Mutations of a minibinder against a Giardia protein

The target was a polysaccharide biosynthesis domain-containing protein from Giardia.

Target sequence: MQAINLSDLPPEARIENERSIEERWAKTAAKYAEIIEKLLVSAGRKSMDHLHRMRFTPMDNEMYRIFRTAFPELNIKCIDVASLKSAEEKAKWYLILESWKDSLKDYNTGTLLRIDCTAPLSPENSCIVPRSQFYCIEIARCREGLNDEFVQSVIDGKQTTAKLDPDV

Starting binder sequence: MSDELTPEAQKAFEKLVEAYNNGASDEEYDKIFDEIKSGEDYIDVALRSINEFNPEKFHKYLAKRV

Predicted starting complex, target first:
Amino acid sequence: MQAINLSDLPPEARIENERSIEERWAKTAAKYAEIIEKLLVSAGRKSMDHLHRMRFTPMDNEMYRIFRTAFPELNIKCIDVASLKSAEEKAKWYLILESWKDSLKDYNTGTLLRIDCTAPLSPENSCIVPRSQFYCIEIARCREGLNDEFVQSVIDGKQTTAKLDPDV
Amino acid sequence: MSDELTPEAQKAFEKLVEAYNNGASDEEYDKIFDEIKSGEDYIDVALRSINEFNPEKFHKYLAKRV
């Protein structure tokens, strides 16, 4: 039995296959992002001290230390996406993230990261990063008090958390 | 600061890991989460579990709970 060659399919069928894969990933990534934002707000409602101490992984201290040793001055309040995609930064991030390949099962899973952490996730306020990079940045955002403004604005009713997947 | 969950949160998380590995129902997960008395422990356990468990199955459950 011969396998179907993708080049033999009409263009519409190939486009629909890619859409189905992208839709499943998008639903999963959106649901994760919505839950994370709700947990950040819930932590801040208890206390901003708890928000600063949120525990994303069993290795948060190591991840934070390694990240800030490598990037002592990187602005993570608002991500410069062009710099993030530069060859120099990608190479530096690659070395850090690969050190956790065997320690984090999801280390390379595509994950939605807010570009500006003072606002909720949205199509305009997102970029895709490996899960381990997301941990480095979000742990640091919490520990350095950078998420406090977003969380307080939601508590005060000035903003809401993201609603990216209408199925929830 | 410590990466470790509190002893109470750790016990709850270990129950969740066992339940997840055994194919627990939403009701079984609810019993475990309902036993967590501290709101801070509840949040810590929820966050650890969404990062440790299968995102397609467990995240749907957790989205309903949070």
């Amino acid at each position: 039995m011969q396998a179907i060659n993708l080049s033999d399919l009409p263009p519409e069928a190939r486009i629909e296959n890619e859409r189905s894969i992208e839709e499943r990933w998008a639903k999963t990534a959106a649901k994760y992002a919505e839950i994370i934002e709700k947990l950040l707000v819930s932590a801040g409602r208890k206390s901003m001290d708890h928000l600063h101490r949120m525990r994303f992984t069993p290795m948060d201290n190591e991840m934070y230390r390694i990240f800030r040793t490598a990037f002592p001055e990187l602005n993570i309040k608002c991500i410069d996406v062009a710099s993030l995609k530069s060859a120099e930064e990608k190479a530096k991030w690659y070395l850090i993230l690969e050190s956790w390949k065997d320690s984090l099962k999801d280390y390379n899973t595509g994950t939605l990261l807010r570009i500006d952490c003072t606002a909720p996730l949205s199509p305009e306020n997102s970029c895709i990063v490996p899960r381990s990079q997301f941990y480095c940045i979000e742990i640091a955002r919490c520990r350095e008090g950078l998420n406090d403004e977003f969380v307080q604005s939601v508590i005060d009713g000035k903003q809401t958390t993201a609603k990216l997947d209408p199925d929830v | 600061m410590s990466d470790e969950l509190t002893p109470e949160a750790q016990k709850a998380f270990e129950k969740l890991v066992e339940a997840y590995n055994n194919g627990a129902s939403d009701e079984e997960y609810d019993k475990i989460f309902d036993e967590i008395k501290s709101g801070e422990d509840y949040i810590d356990v929820a966050l650890r579990s969404i990062n440790e468990f299968n995102p397609e199955k467990f995240h749907k459950y957790l989205a309903k709970r949070v």

All structures and binding outcomes here were computed, and none was measured in an experiment.

The first mutant, L5E with E40L, gave a large loss of predicted affinity. On the binder's third helix, Glu40 had rested against target His50 and formed a salt bridge with target Arg53. Leucine still touched both but could not pair charges, a likely cost. In the binder's N-terminal loop, Leu5 had only grazed target Arg55, and glutamate found no lasting partner.

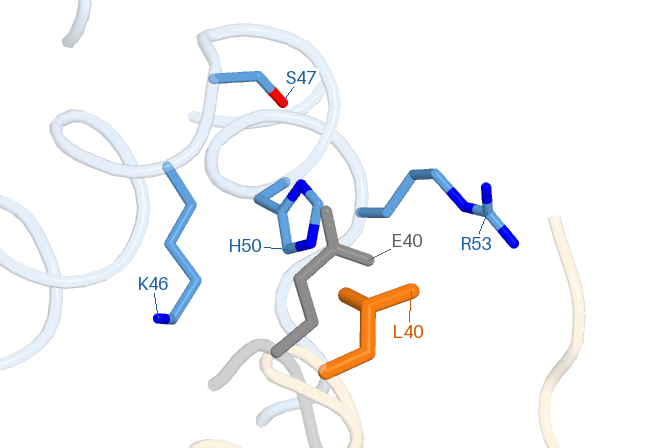
E40L beside target Lys46, His50 and Arg53, with the old side chain gray, the new one orange and target residues blue. Throughout, dashed lines are the polar contacts of just the one model drawn; a bond that most other predictions lack is treated as absent in the text.

The I50A/K60E mutant, set against the starting design, was predicted to bind more strongly. Binder Ile50, on the third helix, had leaned on target Tyr32, Ile35 and Ile36, whereas alanine only brushed the first two. Position 60, on the fourth helix, had no stable contact before or after. Binder Ala63 gained a backbone hydrogen bond to target Lys38, and binder Val66 reached target Leu39. A smaller side chain may have let the C-terminal end settle closer, though neither mutation was tested alone. Both were carried forward in the running best.

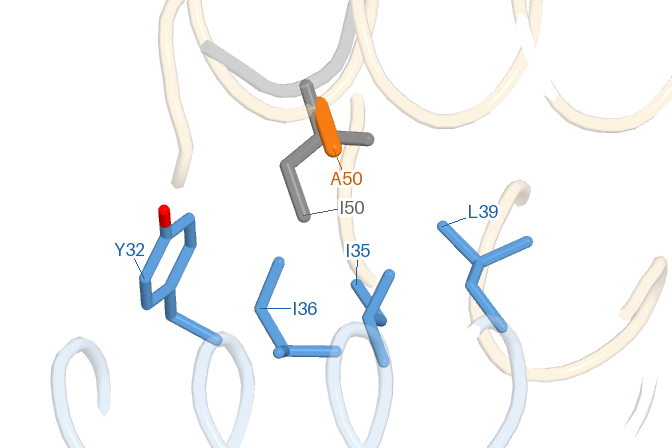
I50A beside target Tyr32, Ile35, Ile36 and Leu39.

For E40R with D44S, predicted affinity was severely compromised. The mutant could not be placed reliably on the target, so its contacts were unknown. Binder Glu40 and Asp44, a helical turn apart, had paired with target Arg53 and Arg55, and Asp44 had also hydrogen-bonded to target His50. Removing both acids and adding a positive charge probably suited this basic patch poorly.

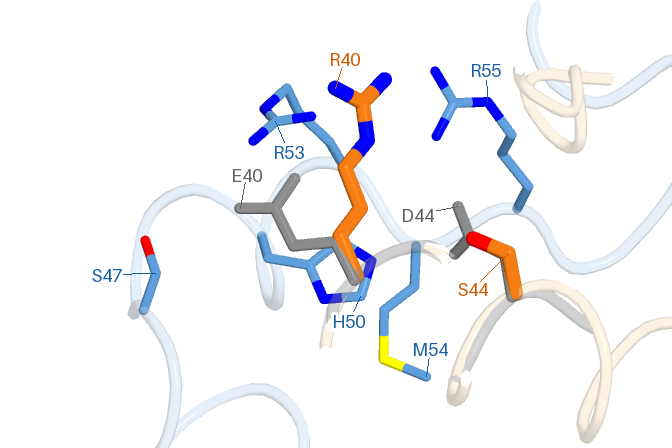
E40R and D44S laid onto the earlier pose, near target His50, Arg53 and Arg55.

Carrying R48W and A63L, the binder was predicted to be much weaker than the running best, and it had no dependable binding position. Binder Arg48 had lain against target Pro58, and binder Ala63 against target Ile35. Either larger side chain might have crowded the interface.

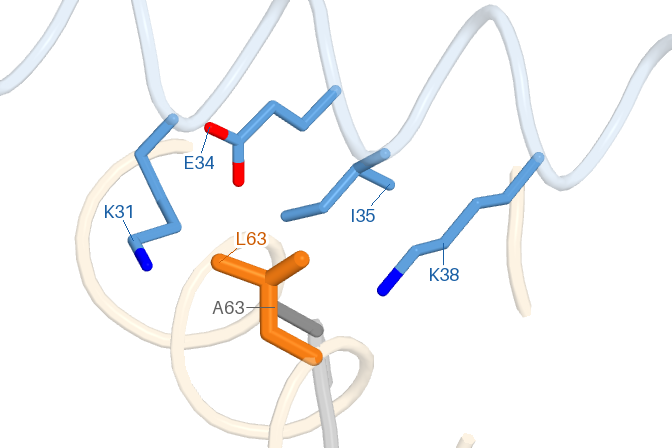
A63L laid onto the earlier pose, near target Lys31, Glu34, Ile35 and Lys38.

With M1D and D44M, modelled binding appeared greatly diminished, and the arrangement of the complex was uncertain. Binder Met1 had touched target Arg53 and made a backbone hydrogen bond to target Asn61. Aspartate kept that backbone but offered less nonpolar surface. Methionine at 44 could not replace the salt bridge to target Arg55, a plausible source of the loss.

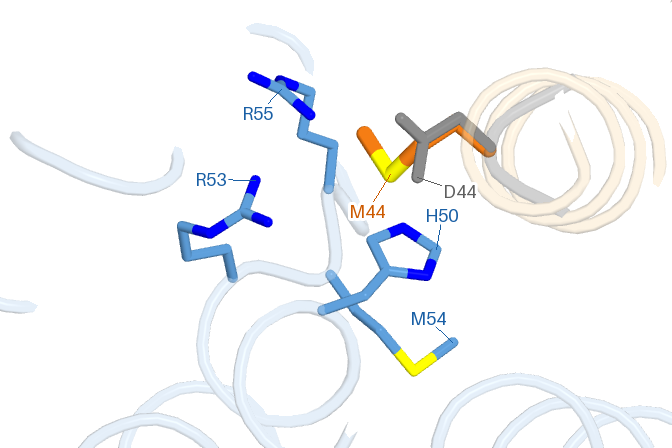
D44M laid onto the earlier pose, near target His50, Arg53, Met54 and Arg55.

The L47F/E56Y mutant showed a large drop in predicted affinity. Binder Leu47 had nestled among target Leu39, Met54, Arg55 and Phe56. Phenylalanine kept these neighbors and added target Ile36, but binder Asn51 stopped resting against target Tyr32, so the ring may have been a tight fit. On the fourth helix, binder Glu56 had formed a salt bridge with target Arg24, while tyrosine only skimmed that residue and target Thr28.

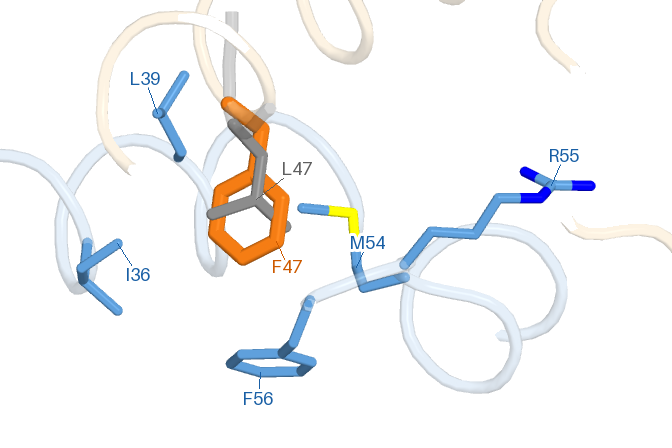
L47F among target Ile36, Leu39, Met54, Arg55 and Phe56.

The L47F/L62I mutant, set against the running best, was a far weaker binder in the prediction. Binder Phe47 again reached target Ile36, and binder Ile62 touched target Ile35 as leucine had. However, the binder lost the links from its Asp3, Asp44 and Ala46 to target Arg143, His50 and Leu39, respectively. Taken with the previous mutant, this suggested that extra bulk at 47 disturbed the surrounding fit.

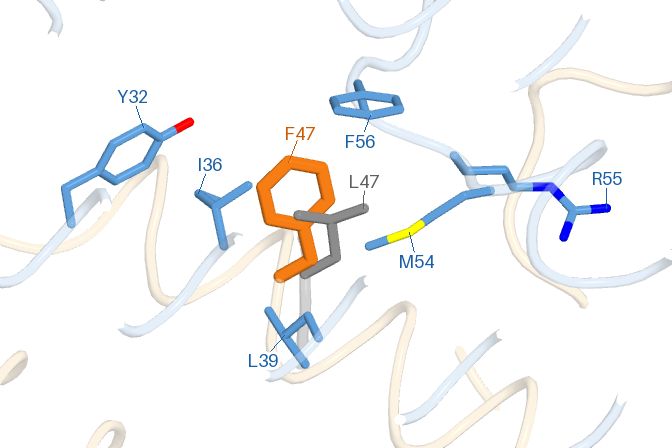
L47F with target Tyr32, Ile36, Leu39, Met54 and Phe56.

For D3H, G39D and E40Q together, computed affinity was badly compromised. Binder Asp3 had lain along the target loop from Pro58 to Asn61, hydrogen-bonding to its backbone and to the Asn61 side chain, and had paired with target Arg143. Histidine held only Asn61. Binder Gln40 stayed against target His50 but lost the Arg53 salt bridge. Binder Asp39 formed a new one with target Lys46, which glycine had hardly reached, but this apparently did not make up for the losses.

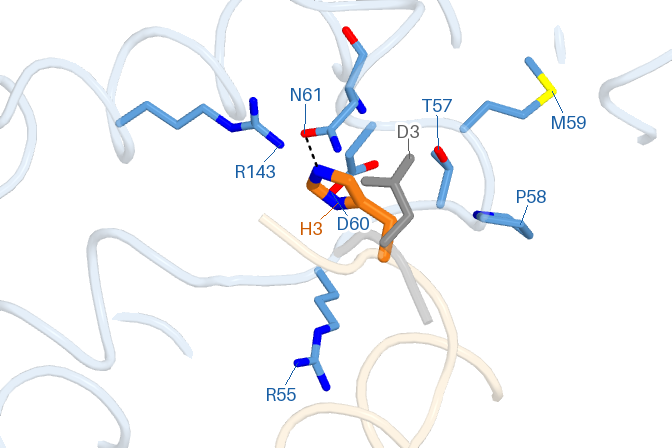
D3H near target Pro58, Met59, Asp60, Asn61 and Arg143.

Carrying E40Q, R48L and A50S, the binder was expected to be much weaker than the running best. Glutamine at 40, close to glutamate in shape but uncharged, again gave up target Arg53. Binder Leu48 failed to keep arginine's contact with target Pro58. Binder Ser50 brushed target Tyr32 and Ile35 as alanine had, bringing a hydroxyl to a largely nonpolar spot. Any of these could have contributed.

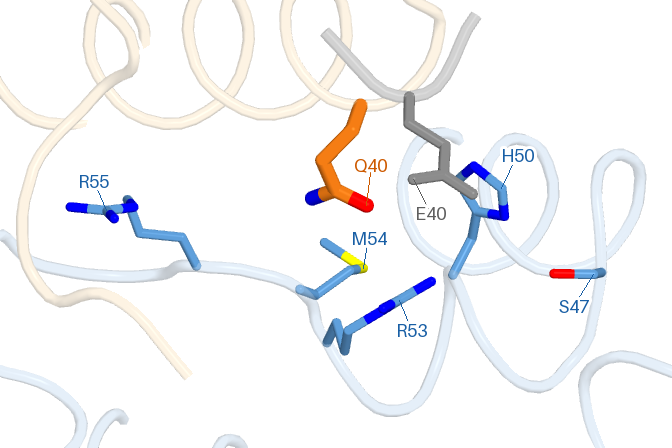
E40Q near target His50, Arg53 and Arg55.

In the presence of D3E and E4Y, predicted binding appeared diminished. Binder Glu3 kept the negative charge yet held only target Asn61, suggesting that aspartate's short length mattered in this loop. Binder Tyr4 preserved the backbone hydrogen bond to target Arg55 and spread along the target from Arg55 to Pro58. Even with that added surface, binder Met1, Asp44 and Leu47 each gave up a contact.

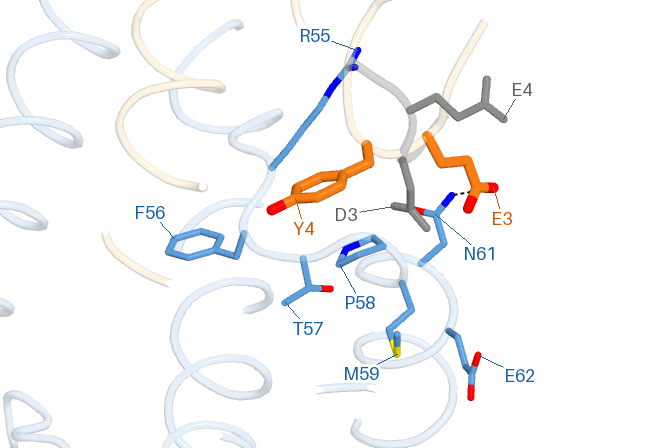
D3E and E4Y along target Arg55, Phe56, Thr57, Pro58 and Asn61.

The E56Y/H59D mutant brought a loss of predicted affinity. Binder Tyr56 lay against target Arg24 without glutamate's salt bridge. One turn along the fourth helix, binder His59 had contacted target Tyr32 and Ile35, while aspartate reached only Ile35. A short, charged side chain was probably a poor cover for that nonpolar surface.

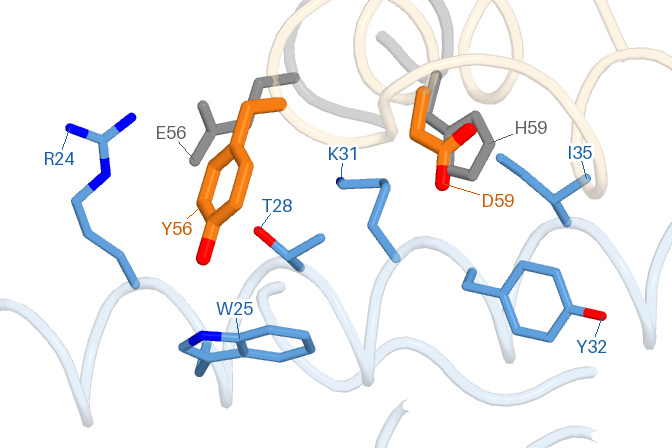
E56Y and H59D near target Arg24, Thr28, Tyr32 and Ile35.

The L47V/H59R mutant, set against the running best, was predicted to bind far more weakly, with no trustworthy placement on the target. Valine at 47 may have been too short to fill the space by target Leu39 and Phe56. Arginine at 59 would have put a flexible, charged chain where a ring had met target Tyr32 and Ile35.

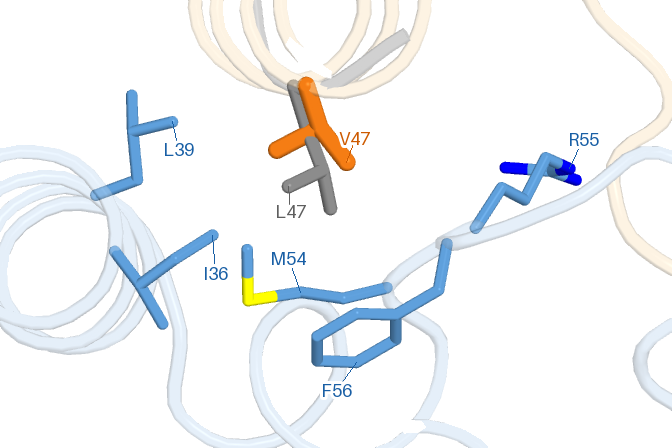
L47V laid onto the earlier pose, among target Ile36, Leu39, Met54 and Phe56.

For E40L with N51L, modelled affinity was heavily compromised, and the binder sat differently on the target. Binder Asn51, on the third helix, had hydrogen-bonded to target Tyr32, Tyr135 and the backbone of Phe56. A leucine side chain could make none of those bonds, and it only grazed target Thr109. Binder Leu40 had no lasting partner. Losing both polar anchors probably allowed the shift.

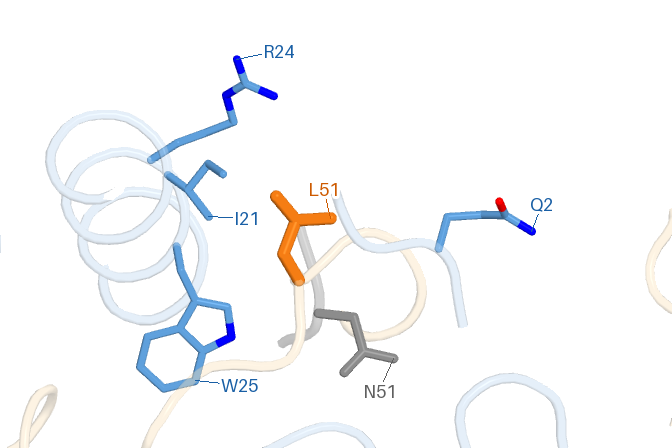
N51L with the old binder laid onto the new pose, alongside target Gln2, Ile21, Arg24 and Trp25.

Carrying L62Y and V66F, the binder was predicted to be far weaker than the running best, and no convincing complex emerged. Binder Leu62 had rested on target Ile35, and the terminal Val66 on target Lys38 and Leu39. The aromatic replacements may have been too bulky against this target helix.

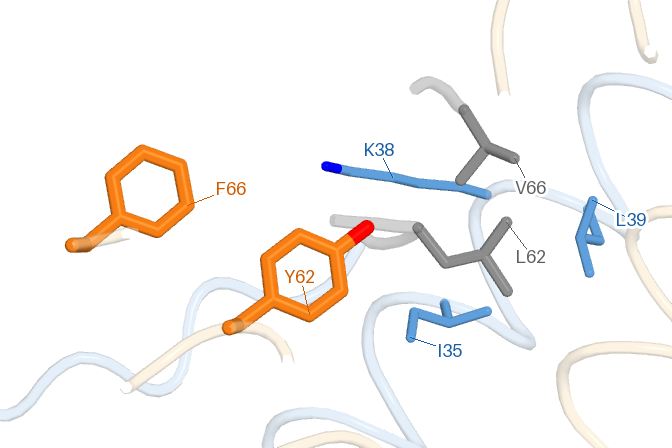
L62Y and V66F laid onto the earlier pose, near target Ile35, Lys38 and Leu39.

With E40L and H59Q, computed binding appeared sharply reduced, and the binder's position was unresolved. Leucine again removed the charge that had paired with target Arg53. Glutamine at 59 took away the ring beside target Tyr32 and Ile35, which may have added to the cost.

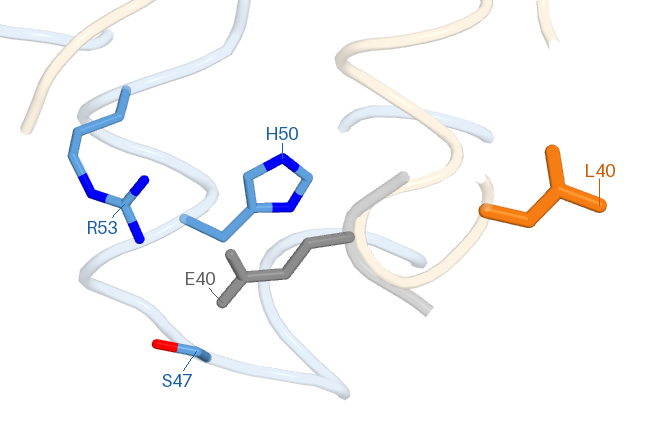
E40L laid onto the earlier pose, near target Ser47, His50 and Arg53.

The D3K/A46I mutant showed a large fall in predicted affinity and could not be positioned with any certainty. Lysine at 3 was long and positive where a short acid had fitted the target loop around Asn61. Binder Ala46 had sat against target Leu39, where a branched isoleucine may have lacked room.

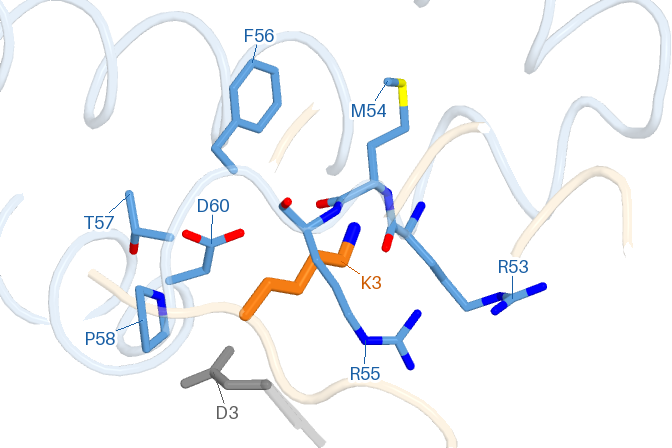
D3K laid onto the earlier pose, near target Arg55, Thr57, Pro58 and Asp60.

The R48Y/P55D/H59F mutant, set against the running best, was a stronger binder in the prediction. Where binder Arg48 had touched only target Pro58, tyrosine also lay against Arg55 and Thr57 and hydrogen-bonded to the Thr57 backbone. Binder Phe59 kept target Tyr32 and Ile35 and extended to Thr28 and Lys31. Binder Asp55, in the loop before the fourth helix, lost proline's contact with target Thr28. Nearby, binder Glu52 gained a salt bridge to target Lys105 and binder Asn54 a hydrogen bond to target Arg131, though some older links, including binder Asp3 to target Arg143, lapsed. The broader coverage by the rings was a plausible cause, but no mutation was isolated. All three were carried forward.

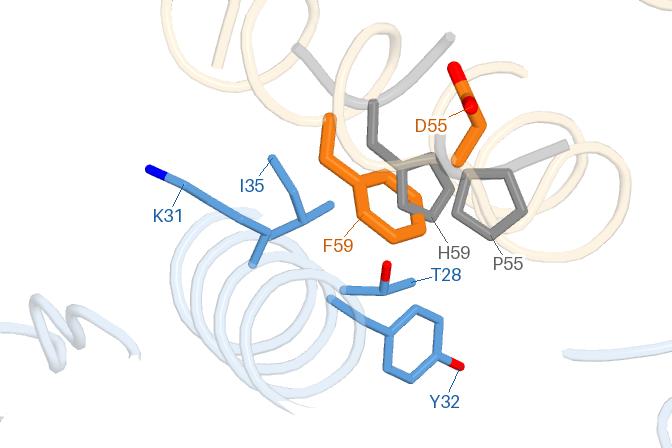
H59F and P55D near target Thr28, Lys31, Tyr32 and Ile35.

For D3Q, L5D and E40H together, predicted affinity was compromised relative to the running best. Binder Gln3 lost aspartate's hold on the target loop, and the backbone hydrogen bonds from binder Met1 and Ser2 went too. Binder His40 hydrogen-bonded to target His50 but lost Arg53. Binder Asp5 formed a salt bridge with target Arg55, which leucine had only skimmed, but this was apparently too little to compensate.

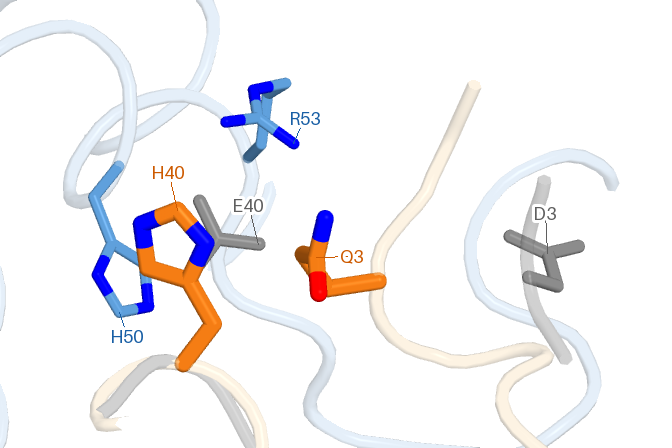
D3Q and E40H with the old binder laid onto the new pose, showing target His50 and Arg53.

The best design overall carried R48Y, I50A, P55D, H59F and K60E. It was predicted to bind far better than the starting design, with a confidently modelled interface.

Final binder sequence: MSDELTPEAQKAFEKLVEAYNNGASDEEYDKIFDEIKSGEDYIDVALYSANEFNDEKFFEYLAKRV

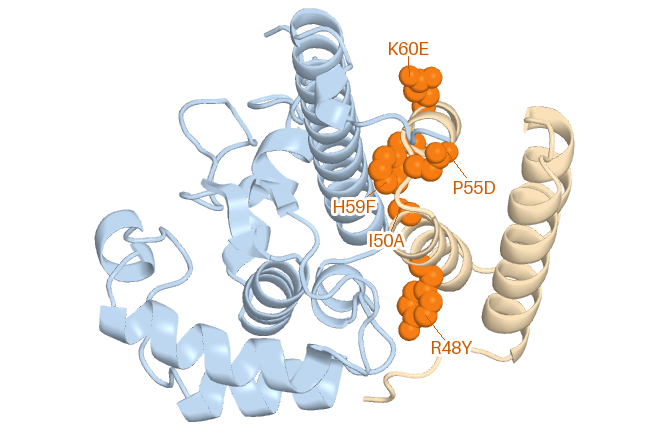
The final complex, with the target pale blue, the binder pale orange and side chains that differ from the start shown as orange spheres.

Although mutations were always tested in combination, the predictions favored a consistent set of polar anchors. These were binder Asp3 against the target loop from Pro58 to Asn61, acids at binder positions 40 and 44 facing target Arg53 and Arg55, and binder Asn51 bonded to target Tyr32 and Tyr135. Every mutant that replaced one of them fared worse, even when it gained a salt bridge elsewhere.

Along the target surface formed by Tyr32, Ile35, Leu39 and Phe56, the predictions favored modest nonpolar side chains: alanine at binder positions 46, 50 and 63, leucine at 47 and 62, and valine at 66. Rings were favored as tyrosine at 48, over target Thr57 and Pro58, and phenylalanine at 59, against the target helix from Thr28 to Ile35. The changes to avoid, on these predictions, were removing the anchoring acids, resizing binder Leu47, replacing the ring at 59 with a polar chain, and adding bulk at the binder's C-terminal end.